Q: The target is a mobilization protein from Alphaproteobacteria, with the sequence MPRQKPTDRIEALRQKRAQLDAQLKAAEARATEQARKEDTRRKVIAGALALEHMSKNPNSEFAKIMGKLLDEYVRTNDRYLFPSLPTKPETEQASVDPAPTPAMGEVAAE

The starting binder is SKFKMNEREKIDSKIAILALVLLRMDVKKMIKKGKGEEREKNIKFLKVVEKLIERFEETLRENQ

Modelled complex:
């Protein structure tokens, strides 16, 4: 059997180290991706719980506050996802609101 | 798990925490007014909501 020189063994070990390092980086990337997916899933679950509670309890203080937050913070392009949101601008509140619209407001009658 | 959130993911976590905190408040009110099996279901639900808040806060703290 041919003998390997000491420098050949060192180089083979360096190549193996490089391979293991690449494998470690790939494994870390997969673990990071999995953790990110789990974080996203938690957010989806939280949103689903909140939306279900709003649907079952439409007159609750929670539903009113969440409706206002969605109305304020939902991107314009995403408003179609929430057809129950009030028409913008909001129709009526104490002296601070824009002119009312013909939306179906509970606001003290239009 | 040890992932680093980008800024959007951090904002989404803060929004999720806010929604869950508001939900926790409403569920606590329902527990005070409720009776029987419905009250017991809401107590269990409250525990789920609180554990989710804790998990989101922990992850956010790890990311600053």
């Amino acid at each position: 059997m041919p003998r390997q020189k000491p420098t050949d063994r060192i180089e083979a070990l360096r190549q193996k180290r490089a391979q293991l390092d690449a494998q470690l980086k790939a494994a870390e990337a997969r673990a990071t991706e999995q953790a990110r997916k789990e974080d996203t899933r938690r957010k989806v679950i939280a949103g689903a719980l909140a939306l279900e509670h709003m649907s079952k309890n439409p007159n609750s203080e929670f539903a009113k506050i969440m409706g206002k937050l969605l109305d304020e913070y939902v991107r314009t392009n995403d408003r179609y996802l929430f057809p129950s949101l009030p028409t913008k601008p909001e129709t009526e509140q104490a002296s601070v609101d824009p002119a009312p619209t013909p939306a179906m407001g509970e606001v003290a009658a239009e | 798990s040890k992932f680093k959130m980008n800024e959007r993911e951090k904002i989404d976590s803060k929004i999720a925490i806010l929604a869950l905190v508001l939900l926790r408040m409403d569920v606590k009110k329902m527990i005070k007014k409720g009776k029987g099996e419905e009250r017991e279901k809401n107590i269990k639900f409250l525990k789920v909501v609180e554990k989710l808040i804790e998990r989101f806060e922990e992850t956010l703290r790890e990311n600053q």

A: Every structure and binding effect discussed here comes from computation, not experiment.

Q: The first round gives the binder tyrosine in place of both Phe3 and Glu9, and arginine in place of Thr59. Phe3 rests on target Ala35, Arg36 and Asp39, Glu9 salt-bridges that arginine, and Thr59 grazes the target. A help, a hindrance, or neither?

A: A large predicted hindrance. No reliable pose emerges, though losing the salt bridge may contribute.

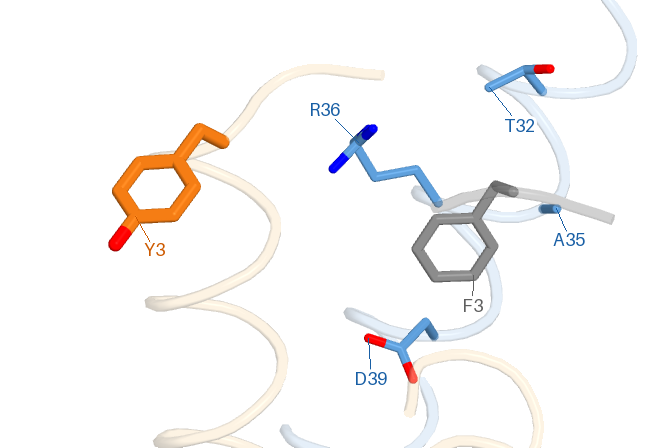
Tyrosine in place of Phe3, overlaid on the earlier pose near target Arg36, with the old side chain gray, the new orange and target residues blue. The close-ups each come from a single predicted structure, whose polar contacts are dashed; the discussion ignores those that don't recur across predictions.

Q: What is expected from asparagine in place of Leu23 and methionine in place of Phe45? Both originals touch target Leu49, and Leu23 also meets target His53 and Phe62.

A: Probably diminished binding, with no dependable pose. Polar asparagine may suit that greasy patch poorly.

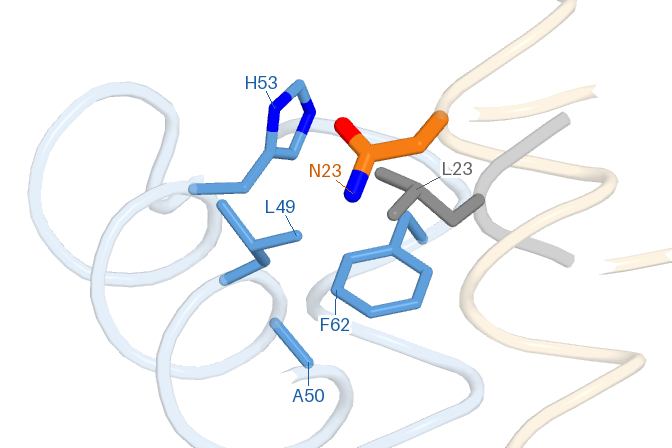
Asparagine in place of Leu23, near target Leu49, His53 and Phe62.

Q: Take tyrosine in place of Ser13, methionine in place of Leu20 and phenylalanine in place of Leu23. Ser13 hydrogen-bonds to target Lys43, and Leu20 touches target Ala46. Would this bind less well?

A: Yes, far less well, by prediction. Its placement is uncertain, but three larger side chains could crowd the interface.

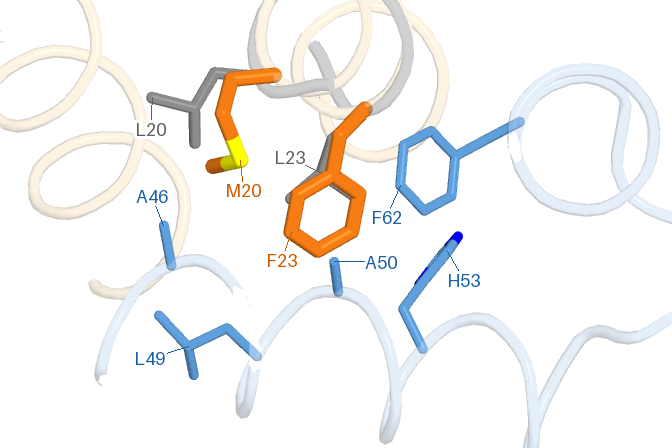
Phenylalanine in place of Leu23 and methionine in place of Leu20, near target Ala46 and Phe62.

Q: What is your verdict on phenylalanine in place of Ile11, glutamate in place of Asp12 and methionine in place of Phe56? Ile11 lacks steady contact, Asp12 meets target Lys43, and Phe56 touches target Arg42, Lys43 and Ala46.

A: A predicted help, so this becomes the reference, the design later swaps build on. Phe11 reaches target Tyr73 and Pro98, Glu12 salt-bridges target Lys43, and flexible Met56 keeps target Arg42 and Lys43 while binder Leu52 takes over target Ala46. Any of these could contribute.

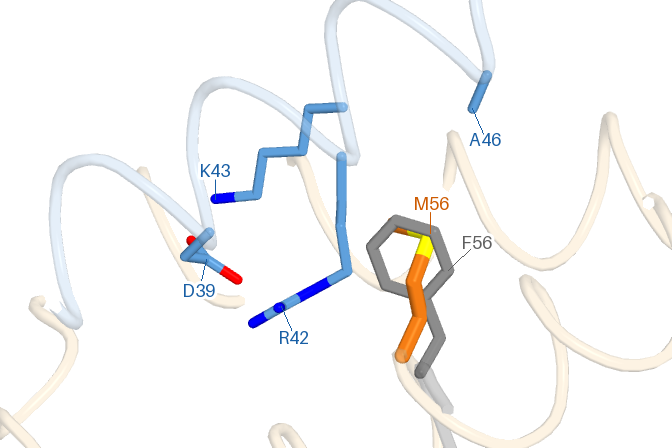
Methionine in place of Phe56, near target Arg42, Lys43 and Ala46.

Q: What should follow from glutamate in place of Arg8, which lies against target Arg75, and valine in place of the new Phe11?

A: Binding is predicted to stay level. Neither replacement holds a contact, so relieved charge repulsion may offset lost packing, or neither matters much.

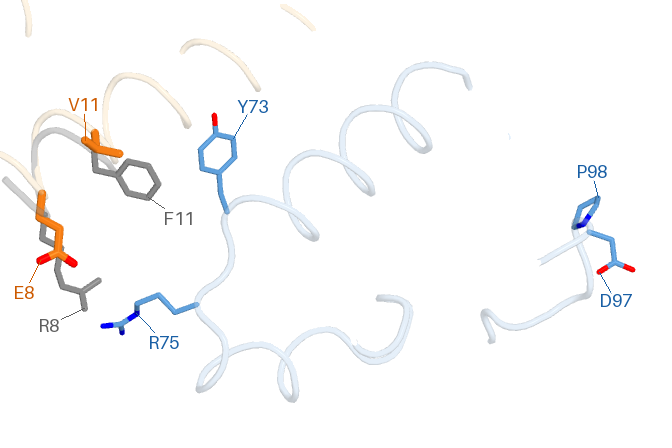
Glutamate in place of Arg8 and valine in place of Phe11, near target Tyr73 and Arg75.

Q: Would leucine in place of Val27 and glutamine in place of Arg55 weaken binding? Val27 grazes target His53, and Arg55 lies against target Arg42.

A: No, predicted binding improves, making this the reference. Leu27 still only grazes, while Gln55 hydrogen-bonds to target Arg42, which loses its bond to binder Thr59. Removing a positive charge beside another plausibly helps.

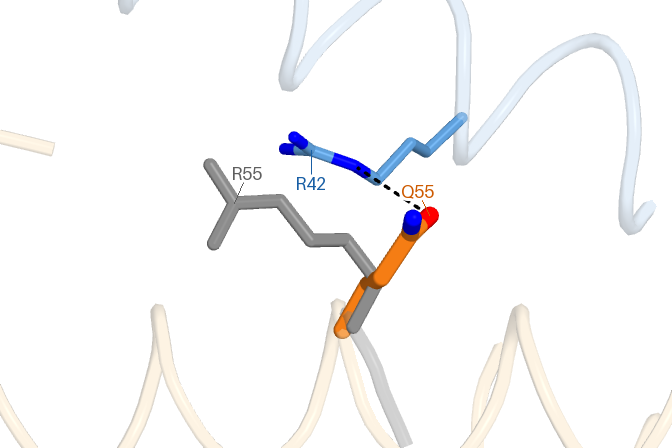
Glutamine in place of Arg55, beside target Arg42.

Q: Next is glutamate in place of Ser13, phenylalanine in place of Val21 and arginine in place of Met30. Ser13 now skims target Asp39 and Lys43, Val21 has no partner, and Met30 touches target His53. Help or hindrance?

A: Neither, as modelled. Glu13 salt-bridges target Lys43 but approaches the target's negative Asp39, perhaps cancelling the benefit. Arg30 adds a hydrogen bond to target Asn57, while binder Gln55 loses its own.

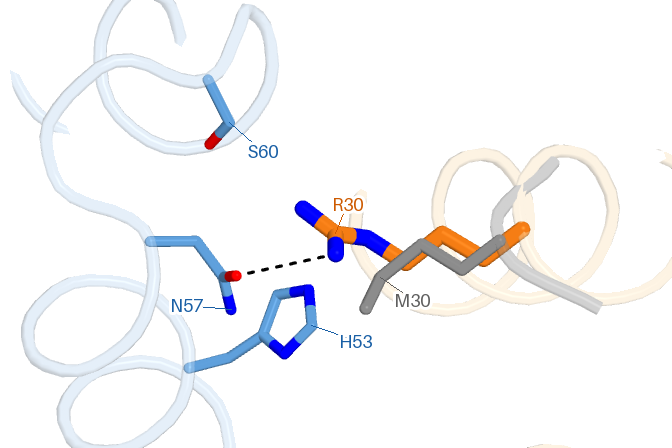
Arginine in place of Met30, near target His53 and Asn57.

Q: What is the outlook for serine in place of both Phe3 and Met30, with histidine in place of Glu54? The first two touch target Arg36 and His53 respectively, while Glu54 makes no lasting contact.

A: Much weaker predicted binding, without a trustworthy pose. Little serine presumably sacrifices packing at both ends of the interface.

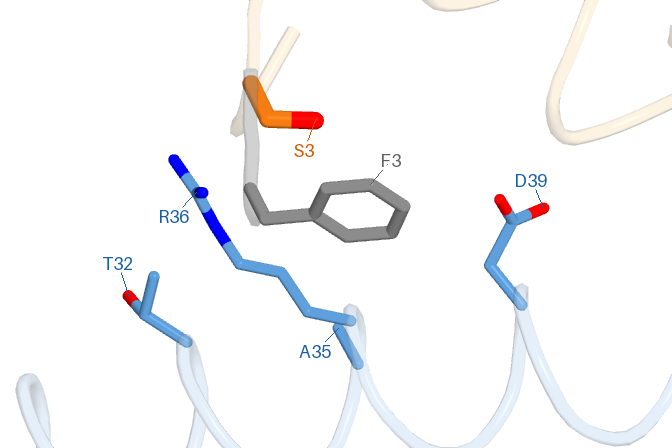
Serine in place of Phe3, near target Ala35, Arg36 and Asp39.

Q: Would binding suffer with lysine in place of Phe11, alanine in place of Glu12 and lysine in place of Arg24? Phe11 touches target Tyr73, Glu12 pairs with target Lys43, and Arg24 has no target partner.

A: No, it is expected to bind about as well. Lys11 and Ala12 keep those neighbours, suggesting the ring and salt bridge are dispensable.

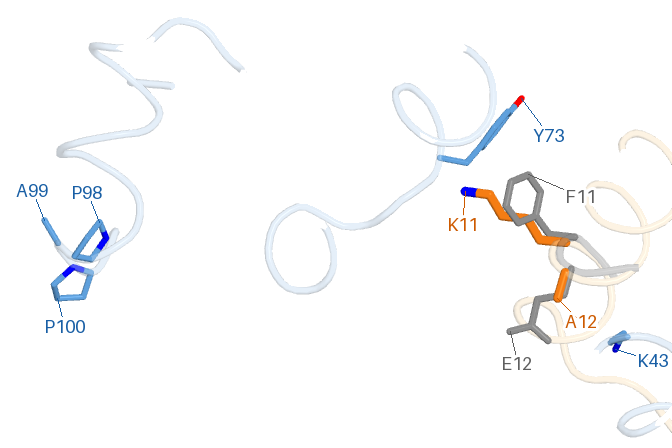
Lysine in place of Phe11 and alanine in place of Glu12, near target Tyr73 and Lys43.

Q: How do you judge aspartate in place of Phe3, phenylalanine in place of Leu20 and histidine in place of Asp26? Their target partners include Asp39, Ala46 and hydrogen-bonded His53, respectively.

A: A major computed hindrance, leaving the pose unresolved. Charge repulsion, crowding and a lost hydrogen bond are all candidates.

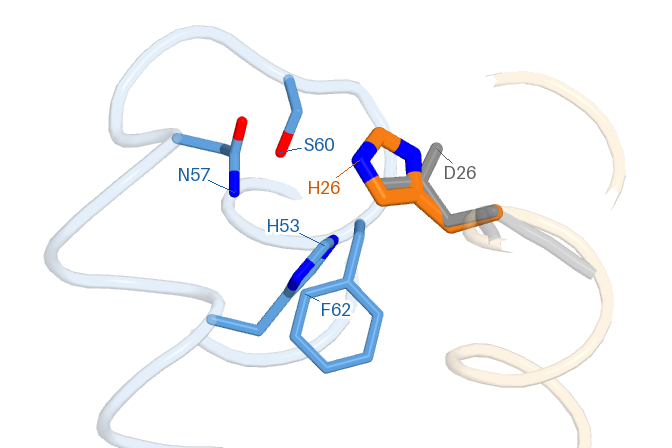
Histidine in place of Asp26, overlaid on the earlier pose near target His53 and Phe62.

Q: What do you expect from threonine in place of Phe11, aspartate in place of Glu12 and isoleucine in place of Val21? Only the first two engage the target, at Tyr73 and Lys43.

A: Probably unchanged binding, although the tyrosine contact and salt bridge vanish. This hints that Met56 mattered more in round four.

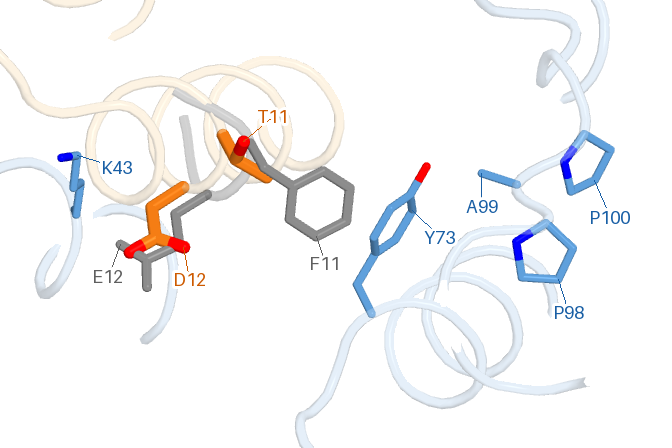
Aspartate in place of Glu12 and threonine in place of Phe11, near target Lys43 and Tyr73.

Q: Would phenylalanine in place of both Lys14 and Met30, plus tryptophan in place of Thr59, bind less well? Lys14 lacks contact, Met30 meets target His53, and Thr59 brushes target Asp39 and Arg42.

A: Yes, far less well in the predictions. Phe30 adds target Asn57 and Trp59 hydrogen-bonds to target Asp39, but binder Lys4 and Gln55 lose hydrogen bonds. The bulk may disturb neighbouring contacts.

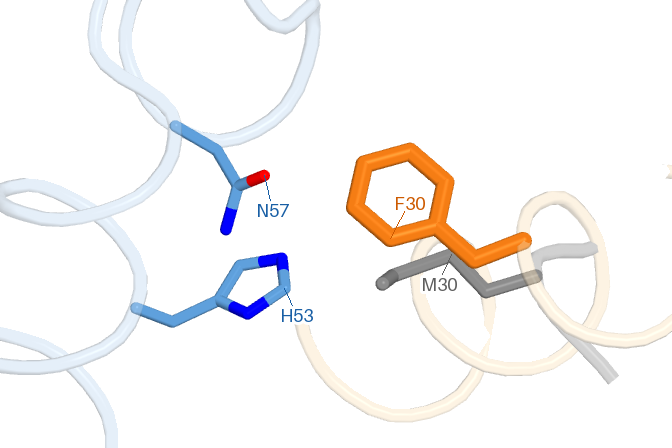
Phenylalanine in place of Met30, near target His53 and Asn57.

Q: And your verdict on aspartate in place of Glu12, methionine in place of Leu20 and leucine in place of Phe45? Glu12 pairs with target Lys43, Leu20 touches target Ala46, and Phe45 now lacks steady contact.

A: A predicted help, and the new reference. Asp12 gives up the salt bridge, but Met20 spans target Ala46, Leu49 and Ala50, and Leu45 reaches that same leucine. Fuller hydrophobic coverage is the likely reason, so Met20's companions may explain round three.

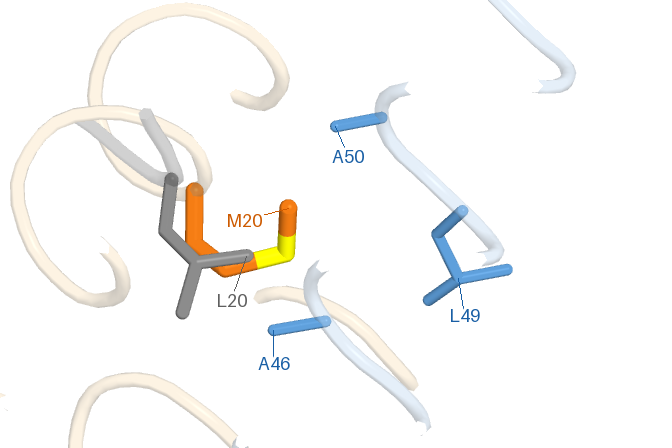
Methionine in place of Leu20, near target Ala46, Leu49 and Ala50.

Q: What is expected of tyrosine in place of Phe3 and threonine in place of Met30? Phe3 still covers target Ala35, Arg36 and Asp39, and Met30 target His53.

A: Probably little change in binding. Tyr3 trades target Asp39 for Thr32, and Thr30 loses contact, so methionine seems optional there.

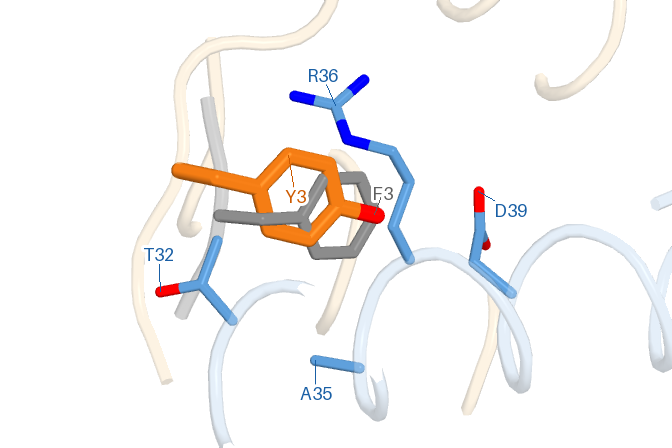
Tyrosine in place of Phe3, near target Thr32, Ala35 and Arg36.

Q: Would binding drop with tyrosine in place of Phe3, aspartate in place of Leu22 and leucine in place of Ile53? Leu22 sits against target Phe62 and Ile65, while Ile53 has no target partner.

A: Yes, sharply, as modelled. The binder shifts, Tyr3 retains only target Ala35, and Asp22 loses target Phe62. Since Tyr3 is tolerated in the previous round, charge on a hydrophobic patch is the main suspect.

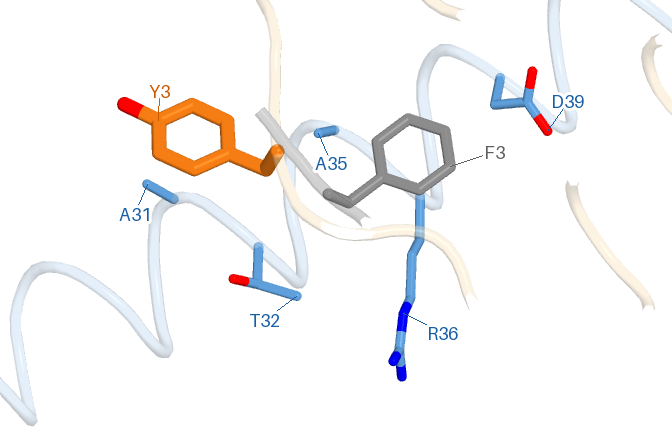
Tyrosine in place of Phe3, near target Ala31, Ala35 and Arg36.

Q: Consider glycine in place of Asp12, alanine in place of Leu23 and histidine in place of Asp26. Asp12 touches target Lys43, and the others share target His53 and Phe62. Help, hindrance, or neither?

A: A severe predicted hindrance, with no settled pose. Glycine may loosen the helix, and the other swaps may undo its packing.

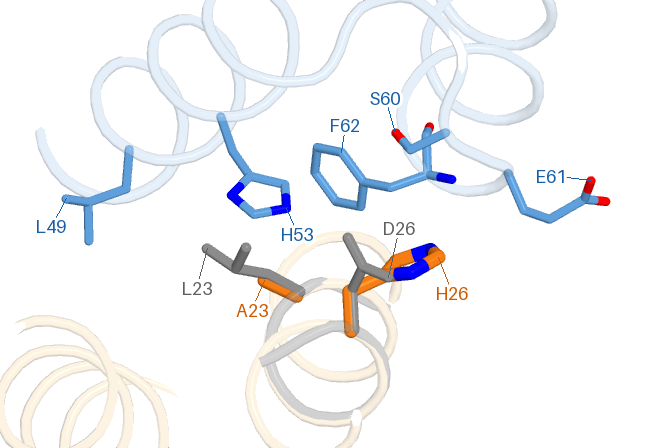
Histidine in place of Asp26 and alanine in place of Leu23, overlaid on the earlier pose near target His53 and Phe62.

Q: What about threonine in place of Lys2, glutamine in place of Phe3 and tyrosine in place of Thr59? Lys2 grazes target Thr32, while Phe3 and Thr59 share target Asp39.

A: Expected binding stays about the same. Gln3 touches only target Thr32, but Tyr59 covers target Ala35, Arg36 and Asp39, perhaps standing in for the missing ring.

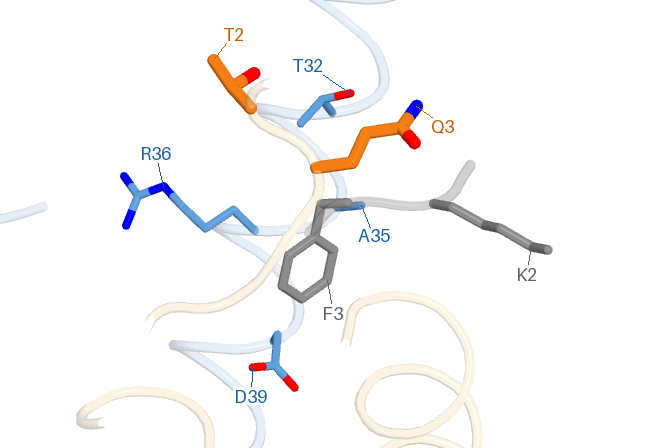
Glutamine in place of Phe3 and threonine in place of Lys2, near target Thr32 and Arg36.

Q: Would alanine in place of Ile15, tryptophan in place of Met20 and methionine in place of Asp26 weaken binding? They meet the target at Tyr73, the Ala46 patch and His53, respectively.

A: Yes, greatly, by prediction, and the placement is unclear. Tryptophan may be too large, and methionine cannot reproduce aspartate's hydrogen bonding.

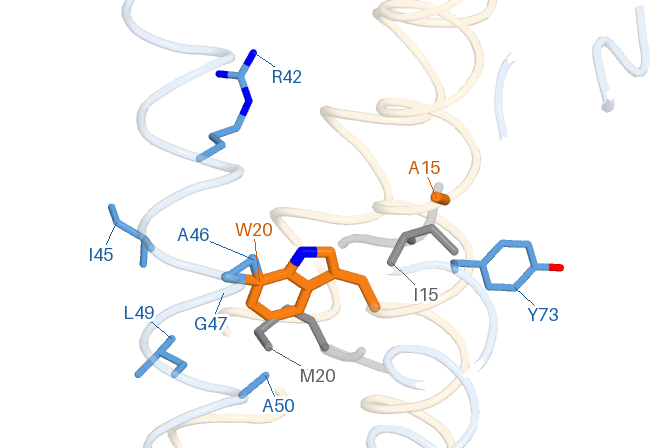
Tryptophan in place of Met20 and alanine in place of Ile15, near target Ala46 and Tyr73.

Q: How do you rate alanine in place of Leu23 and arginine in place of Met30? Both touch target His53, and Leu23 also target Leu49 and Phe62.

A: A large predicted hindrance. The binder moves, and both replacements merely skim the target. Arg30 is tolerated in round seven, which points to the loss of leucine's packing.

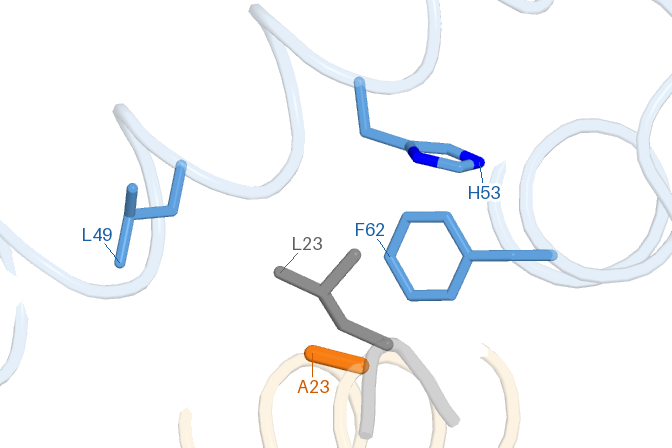
Alanine in place of Leu23, near target Leu49, His53 and Phe62.

Q: Which design ranks highest overall?

A: The reference from round thirteen, predicted to bind far better than the start. It carries Phe11, Met20, Leu27, Leu45, Gln55 and Met56, and reads SKFKMNEREKFDSKIAILAMVLLRMDLKKMIKKGKGEEREKNIKLLKVVEKLIEQMEETLRENQ

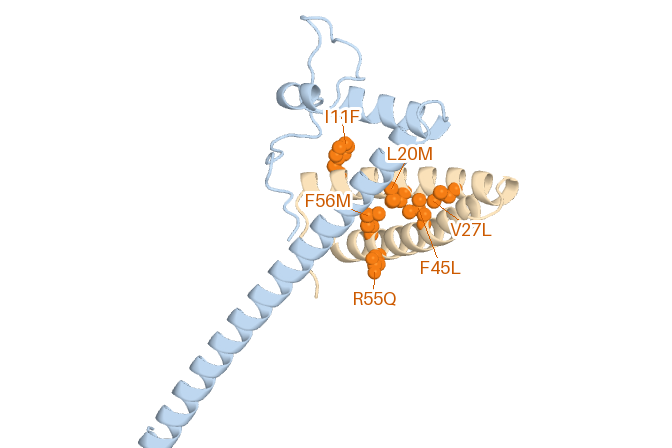
The final complex, with the target pale blue, the binder pale orange and side chains differing from the start as orange spheres.

Q: What does this target want from a binder?

A: The predictions favor fitted hydrophobic side chains at the centre: binder Met20, Leu22, Leu23 and Leu45 against target Ala46, Leu49, Phe62 and Ile65. Around them, they favor Asp26 hydrogen-bonding to target His53, uncharged Gln55 and Met56 beside target Arg42, Glu9 pairing with target Arg36, and an aromatic ring near that residue. Binder positions 11, 12 and 30 look more forgiving.

Because the swaps come in groups, individual preferences remain inferences. Still, the predictions argue against charge at binder position 22, small, polar or aromatic residues at 23, large rings at 20, and giving up Asp26.